# Fitting an antibody to a dinitrogenase cofactor biosynthesis domain

A surface that mixes acidic side chains, hydrophobic patches and bare backbone asks several things of a binder at once. Carboxylates need polar partners to replace the water they lose, methionine and isoleucine need nonpolar cover, and glycine offers only its main chain. That was the problem posed by this site on a dinitrogenase iron-molybdenum cofactor biosynthesis domain-containing protein from Nautiliaceae.

The target sequence: MKTILLVKDGELADYPADILVDGEVRKSYNLEFECEKTGAEMVVGRSMPSMMIKKLRDNGIIFVKLNSIDELEGLEIDVNLPDEFRNKRGWKCGKKGF

The starting antibody Fv: VH: QVQLQQSGADLVRPGASVKLSCTASGFTVSKRYMHWVKQRPEQGLEWIGRIHPKKGDIKYAPKFQDKATLTADTSSNTAYLQLSSLTSEDTAVYYCGRSSYFDSWGQGTTLTVSS VL: DIVMTQSQKLMSTSVGDRVSITCKASQIVKFYLAWYQQKPGQSPKPLIYLAYLQHTGVPDRFTGSGSGTDFTLTINNVQSDDLADYFCLQTRSDPYTFGAGTKLELK

Computed backbone of the complex, before any changes:
């Protein structure tokens, strides 16, 4: 299932936001059109207005609310994260080093 | 409201071809993935494939690669399943569906291949 | 191909009971699993998608759980309208594959 992420500054964001799709971040002026263009059937973000969620659902597009990028990995959501998203929170071994 | 209206029941002879239709209302077929499923009592539900007309993305299950052809017509907002070289094994109910999780299903088309 | 196994072909229950229908994948499917209800002569109706999320209009007594390969559809407070066939579907890998179904019937 092709997935679009709502993103800001290397993290999940509230709608409206830039999008991450196919490993690339870009601006979006029409999320439904981005789903059409990419074939995405799922949008992941921190929040979205209920009317927008309904609009997506009426067009066969699921919204999944997550609080952070870490929850993507915990739920095993398939996305191609750029290195800047991993590097921002994924320093080696956390506090140990490192 | 989203609806998928399929073509009526069809009775065909072995060796023929048939084209089943699935007309959408409440959304634009060319802008979404459309899927097809075959159902038989003893074999259950089998995924045939999907099409995204605008992206030009078409995928078939291996067992249907030489049997099925998926197309769509934007002007009529209709997806099609064509089945070729029909045999008694093609006697089934065929469903169309929207999206990978089938949030909407057509009512089904019964195809009978009479020997 | 990923084989989806519903080990219980038939389950008997009573109105008001709690029923758990299982589905096991031959490979990890993550959360890309859906549940459907089908009654005779009807098309399947969506119940649960992404292993956990209720489809629009589905009563709260239908819940999905599980991860990786082992998934469960739970029906709390079974009602007579819930007597049907129940199928799982994996959408992680092509070809998409369905479970053979579990028929829920009244004792």
């Amino acid at each position: 299932m092709k997935t679009i992420l709502l993103v800001k500054d290397g993290e999940l964001a509230d709608y409206p936001a830039d999008i991450l799709v196919d490993g690339e971040v870009r601006k979006s002026y029409n999320l439904e059109f981005e789903c059409e263009k990419t074939g995405a059937e799922m949008v992941v973000g921190r929040s979205m207005p209920s009317m927008m969620i309904k609009k997506l659902r009426d067009n066969g597009i699921i919204f999944v609310k997550l609080n952070s990028i870490d929850e993507l990995e915990g739920l095993e959501i398939d996305v191609n994260l750029p290195d800047e998203f991993r590097n921002k929170r994924g320093w080696k071994c956390g506090k140990k080093g490192f | 409201q989203v609806q998928l209206q399929q073509s009526g029941a069809d009775l065909v002879r072995p060796g023929a071809s048939v084209k089943l239709s699935c007309t959408a209302s409440g959304f634009t077929v060319s802008k979404r993935y459309m899927h097809w499923v075959k159902q038989r009592p003893e074999q259950g539900l089998e995924w045939i494939g999907r099409i995204h007309p605008k992206k030009g993305d078409i995928k078939y299950a291996p067992k249907f690669q030489d049997k099925a052809t998926l197309t769509a017509d934007t002007s009529s907002n209709t997806a099609y399943l064509q089945l070729s070289s029909l045999t008694s094994e093609d006697t089934a109910v065929y469903y169309c569906g929207r999206s990978s999780y089938f949030d909407s299903w057509g009512q089904g088309t019964t195809l009978t291949v009479s020997s | 191909d990923i084989v989806m196994t519903q080990s219980q072909k038939l389950m008997s229950t009573s109105v008001g009971d709690r029923v758990s229908i299982t589905c096991k994948a031959s490979q990890i499917v993550k959360f890309y699993l859906a549940w459907y209800q089908q009654k005779p002569g009807q098309s399947p109706k969506p119940l649960i998608y992404l292993a956990y999320l209720q489809h629009t209009g589905v009563p709260d007594r239908f819940t999905g759980s599980g991860s990786g390969t082992d998934f469960t559809l739970t029906i709390n407070n079974v009602q007579s309208d819930d007597l049907a066939d129940y199928f799982c579907l994996q959408t992680r890998s092509d070809p998409y594959t369905f479970g053979a179904g579990t028929k829920l019937e009244l004792k």

All structures and changes in binding described here were computed, and none was measured in the lab. Residues are numbered sequentially along each chain, not by an antibody scheme, and the antibody's residues are marked VH or VL.

In the starting model, CDR-H3 lay against the target's Met1, Glu41, Gly60 and Ile62. CDR-H1 and CDR-H2 gathered around target Glu36, while VL covered target Met42 and the loop from Glu76 to Asp78. Each candidate was made from the best design so far, called the baseline, and compared with it.

1. VH Y101F, in CDR-H3, gave a predicted gain. The tyrosine had rested against target Met1 and Ile62 and formed a hydrogen bond to the Gly60 backbone. Phenylalanine gave up that bond, kept both hydrophobic contacts and added packing against target Glu41. Elsewhere, VH Arg32 lost its salt bridge to target Glu32, and VL Leu50 lost its contact with target Met1. The ring therefore seemed to matter more than the hydroxyl, perhaps settling better without a polar group to satisfy. This candidate became the baseline.

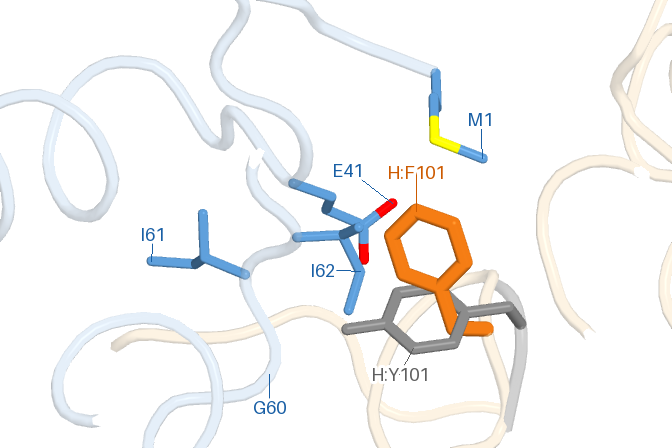
VH Y101F, with the old side chain in gray, the new one in orange, and target Met1, Glu41, Gly60, Ile61 and Ile62 in blue. In every panel, a dashed line is a polar contact in that particular model; some don't hold up in repeat predictions, and the text doesn't count them.

2. VH K54H, in CDR-H2, left the prediction about level. Lysine had formed a salt bridge with target Glu36, whereas the shorter, mostly neutral histidine only grazed that residue. VL Tyr32 also lost its packing against target Asp78. The salt bridge apparently contributed little, as often happens when water competes for both charges. The baseline kept its lysine.

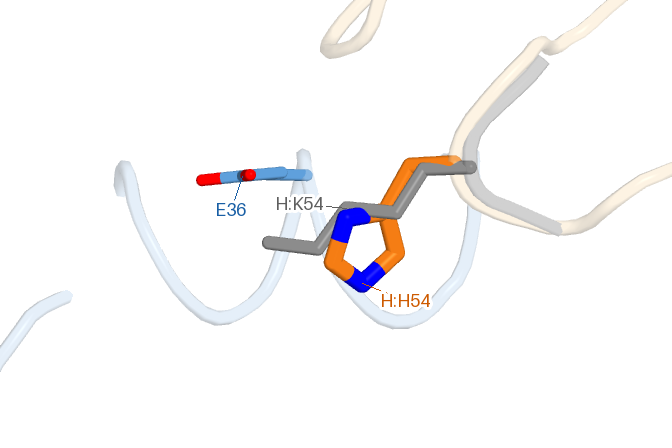
VH K54H beside target Glu36.

3. VL Y32V, in CDR-L1, came out behind in the prediction. Tyrosine had lain against target Met1 and Asp78 and hydrogen-bonded to the Asp78 backbone. Valine made only glancing contact with target Met1 and Leu75. It was probably too short to span the same surface, and its side chain could not replace the hydrogen bond. The tyrosine stayed.

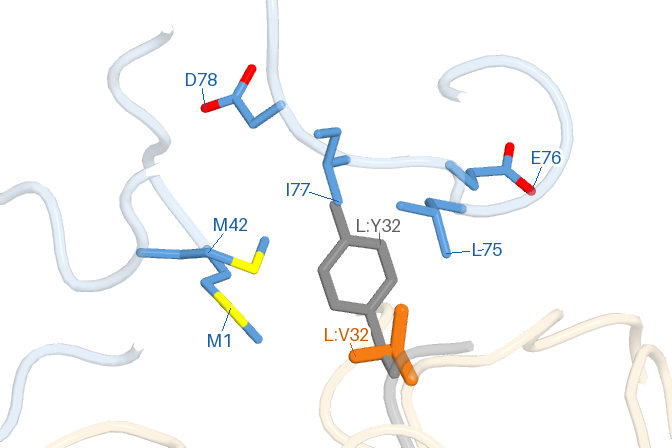
VL Y32V with target Met1, Met42 and the stretch from Leu75 to Asp78.

4. VH Y33E/D103E produced a large predicted loss. In CDR-H1, VH Tyr33 had covered target Gly39, while VH Asp103 in CDR-H3 had only brushed target Arg57 and Gly60. The candidate could not be placed reliably on the target, so its new contacts were unknown. Replacing a flat ring with a carboxylate near target Glu41 may have cost packing and added repulsion, but the effects of the two mutations could not be separated. Neither was kept.

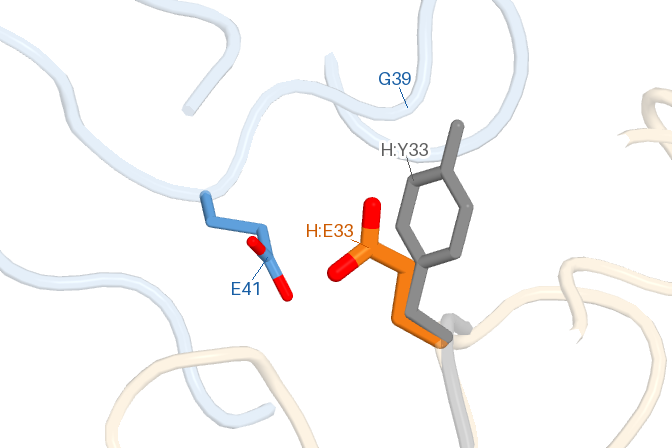
VH Y33E, laid onto the baseline pose, with target Gly39 and Glu41.

5. VH S99L, in CDR-H3, fell far behind in the prediction. In the baseline, serine made only faint contact with target Glu41 and Gly60, and with leucine there was no dependable binding pose. A light contact need not mean spare room: leucine may have been too bulky for a spot where the loop ran close to the target's backbone. The baseline was unchanged.

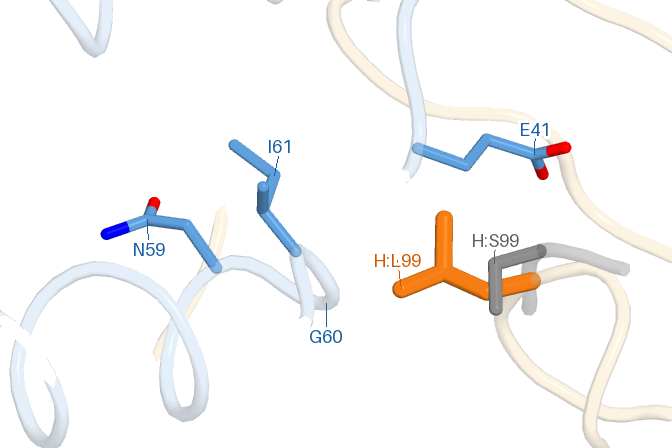
VH S99L among target Glu41, Asn59, Gly60 and Ile61.

6. With VL L50W, in CDR-L2, the predicted loss was large. Leucine had sat against target Met42, a natural pairing of nonpolar side chains. Tryptophan offered more hydrophobic surface, yet no convincing complex emerged. Its broad, rigid ring plausibly could not fit against the target's strands, and leucine was retained.

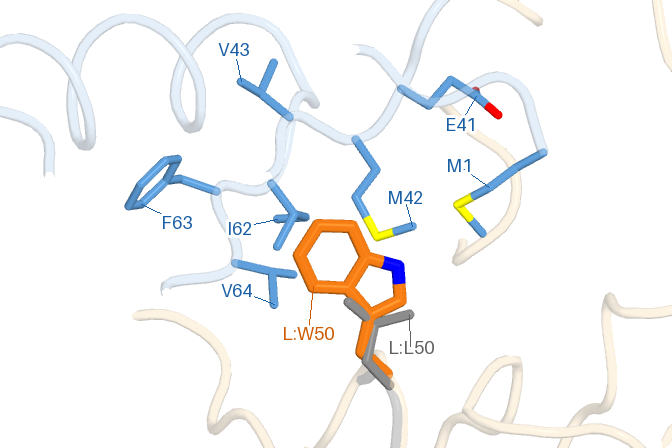
VL L50W, overlaid on the baseline pose, with target residues including Met1, Met42, Ile62 and Val64.

7. VH S100K, in CDR-H3, came out far behind in the prediction. Serine had hydrogen-bonded to target Glu41 through both its backbone and its hydroxyl. Lysine carried a complementary charge, but the antibody's position became uncertain. The likely reason was geometry, since a long side chain ending in an amine cannot easily copy such a close-range arrangement. The mutation was dropped.

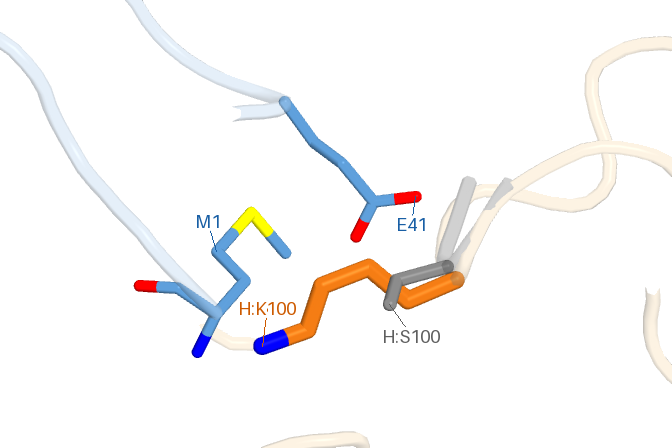
VH S100K, laid onto the baseline pose, with target Met1 and Glu41.

8. VH Y33F/D103R led to a steep predicted loss. The first mutation kept the ring that had covered target Gly39 but removed its hydroxyl. The second reversed a charge at the fringe of target Arg57 and Gly60. No trustworthy pose remained to show what happened. Arginine might have repelled target Arg57 or disturbed the base of CDR-H3, although the missing hydroxyl could also have mattered. Both mutations were discarded.

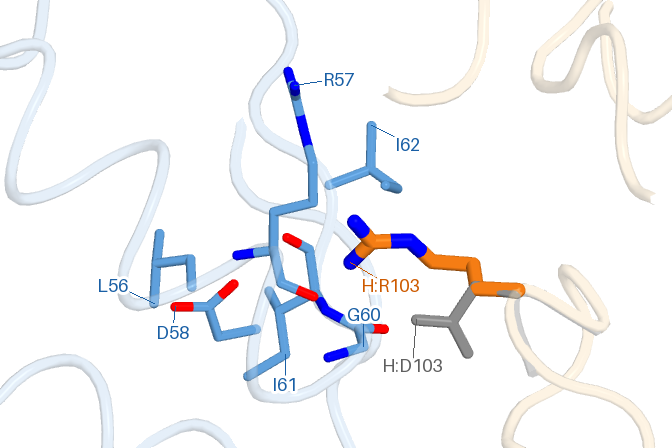
VH D103R, overlaid on the baseline pose, with target residues including Arg57, Asp58 and Gly60.

9. VH K54H/S99T came out ahead in the prediction. Threonine packed against target Glu41 and Gly60, which serine had hardly reached. Histidine exchanged the lysine's salt bridge for a hydrogen bond and packing with target Glu36. Nearby, VH His52 gained a hydrogen bond to that glutamate's backbone, while VH Lys31 lost a salt bridge to it. Because K54H alone had been level on the same baseline, the gain probably depended on threonine, either by itself or together with histidine. Its extra methyl group may have filled a gap too small for leucine. Both mutations entered the baseline.

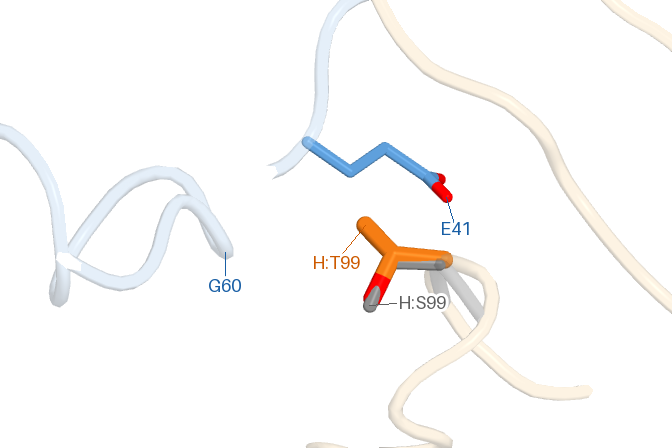
VH S99T next to target Glu41 and Gly60.

10. The pair VH T99W/VL Y52I brought a large predicted loss. VH Thr99 had fitted against target Glu41 and Gly60, whereas VL Tyr52, in CDR-L2, had no consistent target contact. The candidate had no reliable pose. Crowding by tryptophan would agree with the earlier leucine result, though a contribution from the VL mutation could not be excluded. Neither was carried forward.

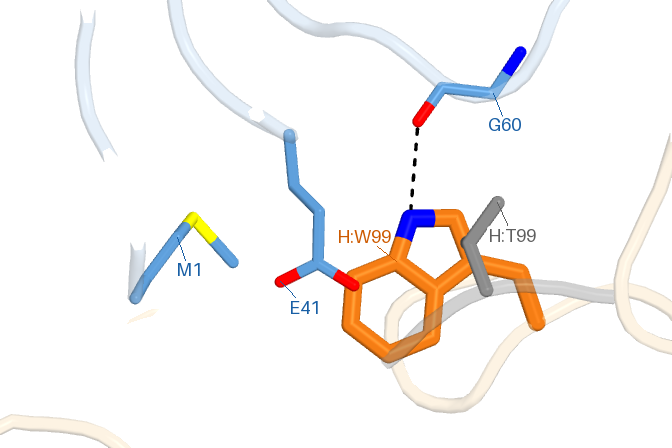
VH T99W with target Met1, Glu41 and Gly60.

11. VH R98K/VL R92Q finished far behind in the prediction. In CDR-H3, VH Arg98 had hydrogen-bonded to the target's Asp58 backbone and leaned on Asn59. In CDR-L3, VL Arg92 had formed a salt bridge with target Asp78. Lysine kept the charge but lacked arginine's flat array of hydrogen bond donors, and glutamine had no charge at all. Either change could have explained why the modelled complex became uncertain, and both arginines stayed.

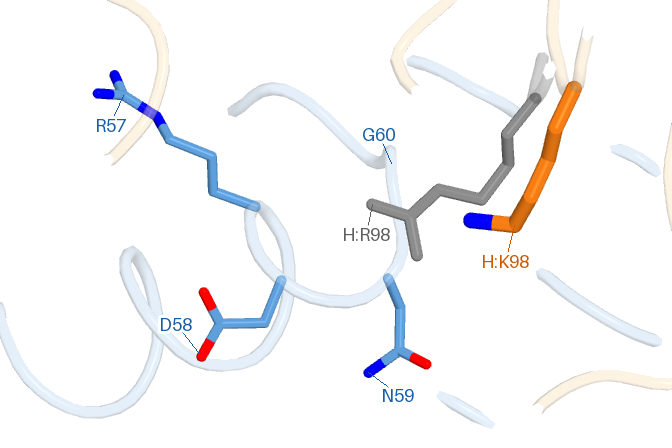
VH R98K alongside target Arg57, Asp58, Asn59 and Gly60.

12. For VH D103N/VL R92N, the prediction was a heavy loss. VH Asp103 had only skimmed target Arg57 and Gly60, while VL Arg92 had paired with target Asp78. Both charges were now gone, and the antibody could not be positioned with confidence. Removal of the VL salt bridge was a plausible cause shared with the previous candidate, but every candidate that altered VH Asp103 had also fared badly. The baseline stood.

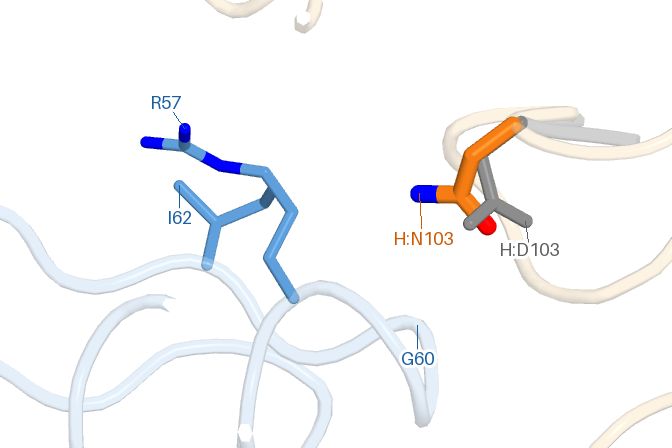
VH D103N near target Arg57, Gly60 and Ile62.

13. VH T99R/VL T91V trailed the baseline by a wide margin in the prediction. The VH threonine had packed against target Glu41 and Gly60, and the VL threonine, in CDR-L3, had scarcely met target Met1. Arginine might have been expected to pair with the glutamate, but no credible pose appeared. Excess bulk at VH position 99 again fitted the result, although the VL mutation was never tested alone. Both threonines remained.

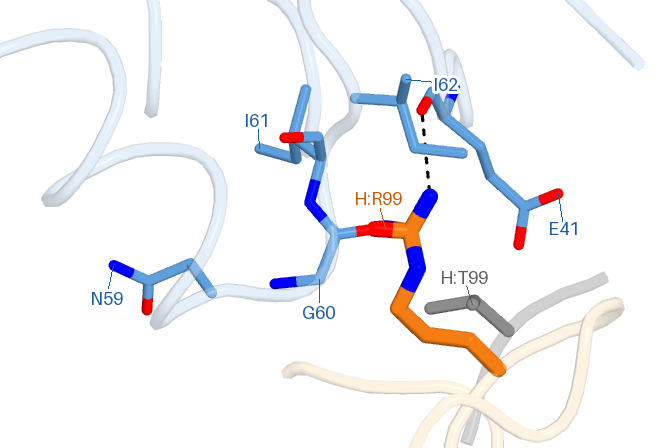
VH T99R with target Glu41 and the stretch from Asn59 to Ile62.

14. VH S100K, now on the baseline carrying VH His54 and Thr99, gave a large predicted loss once more. Serine had still held target Glu41 through backbone and side chain, and lysine again left the complex without a settled arrangement. The same result in two backgrounds suggested that close fit mattered more here than opposite charge. Serine was kept.

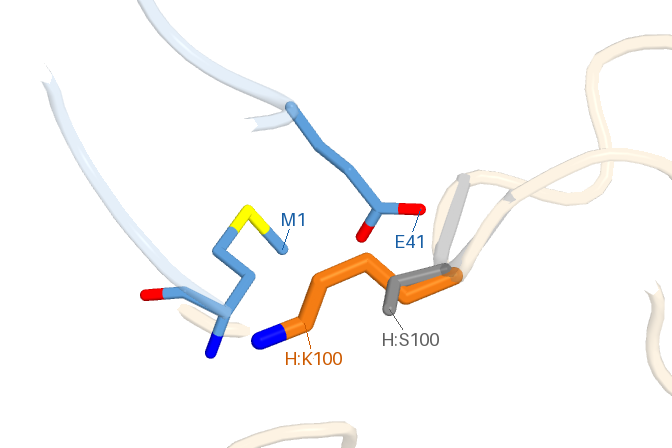
VH S100K, laid onto the pose of the baseline at that stage, with target Met1 and Glu41.

15. VL F31N, in CDR-L1, yielded a predicted gain. Phenylalanine had made hydrophobic contact with target Met42 and Ile77. Asparagine instead lay against target Leu75 and Glu76 and hydrogen-bonded to the Leu75 backbone, while its own main chain bonded to that of Glu76. New packing also appeared across the interface, between VH Val2 and target Asp58, VH Arg32 and target Ile61, and VH Arg98 and target Gly60. The smaller, polar residue may have let CDR-L1 approach the target's exposed backbone and helped the whole Fv sit more closely. The mutation was kept.

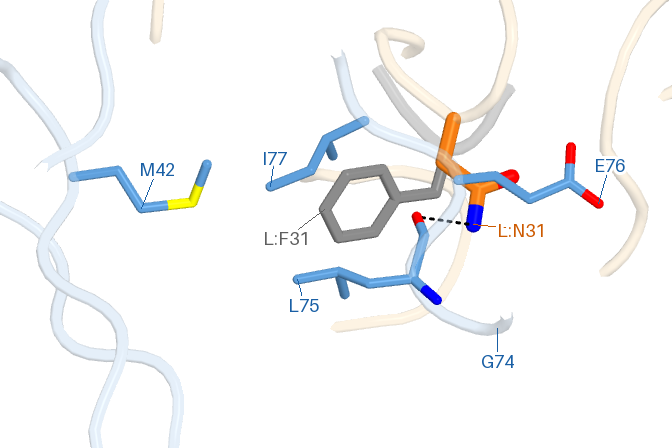
VL F31N with target Met42 and the stretch from Gly74 to Ile77.

The best design overall was candidate 15, which combined VH K54H/S99T/Y101F with VL F31N. It came out far ahead of the starting antibody in the prediction, and its interface was modelled with confidence.

Its sequence: VH: QVQLQQSGADLVRPGASVKLSCTASGFTVSKRYMHWVKQRPEQGLEWIGRIHPHKGDIKYAPKFQDKATLTADTSSNTAYLQLSSLTSEDTAVYYCGRTSFFDSWGQGTTLTVSS VL: DIVMTQSQKLMSTSVGDRVSITCKASQIVKNYLAWYQQKPGQSPKPLIYLAYLQHTGVPDRFTGSGSGTDFTLTINNVQSDDLADYFCLQTRSDPYTFGAGTKLELK

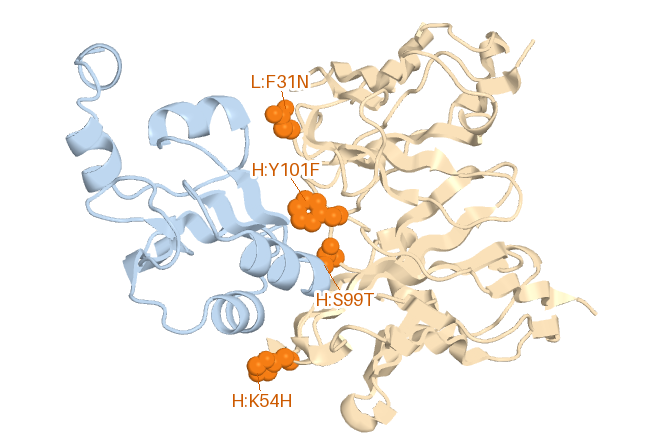
The whole final complex, with the target in pale blue, the antibody in pale orange and the side chains that differ from the start as orange spheres.

At the center of this site, the predictions favored a closely fitted CDR-H3. That meant threonine at VH 99 against target Glu41 and Gly60, serine at VH 100 to hydrogen-bond with Glu41, and phenylalanine at VH 101 over target Met1, Met42 and Ile62. VH position 54, facing target Glu36, looked more tolerant and accepted either lysine or histidine.

Along the target's Leu75 to Asp78 stretch, they favored side chains able to bond with backbone: a small amide at VL 31 and a long-reaching tyrosine at VL 32. Leucine suited VL 50, beside target Met42. The favored design also retained VH Tyr33 over target Gly39, VH Arg98 at the backbone of target Arg57 and Asp58, VL Arg92 opposite target Asp78, and VH Asp103. The case for each of those four was less certain, because they were changed only in pairs.

The predictions argued against large side chains at VH 99, lysine at VH 100, tryptophan at VL 50 and a short hydrophobic residue at VL 32. Overall, they favored small adjustments of shape and hydrogen bonds to exposed backbone over added bulk or extra positive charge near the target's acids.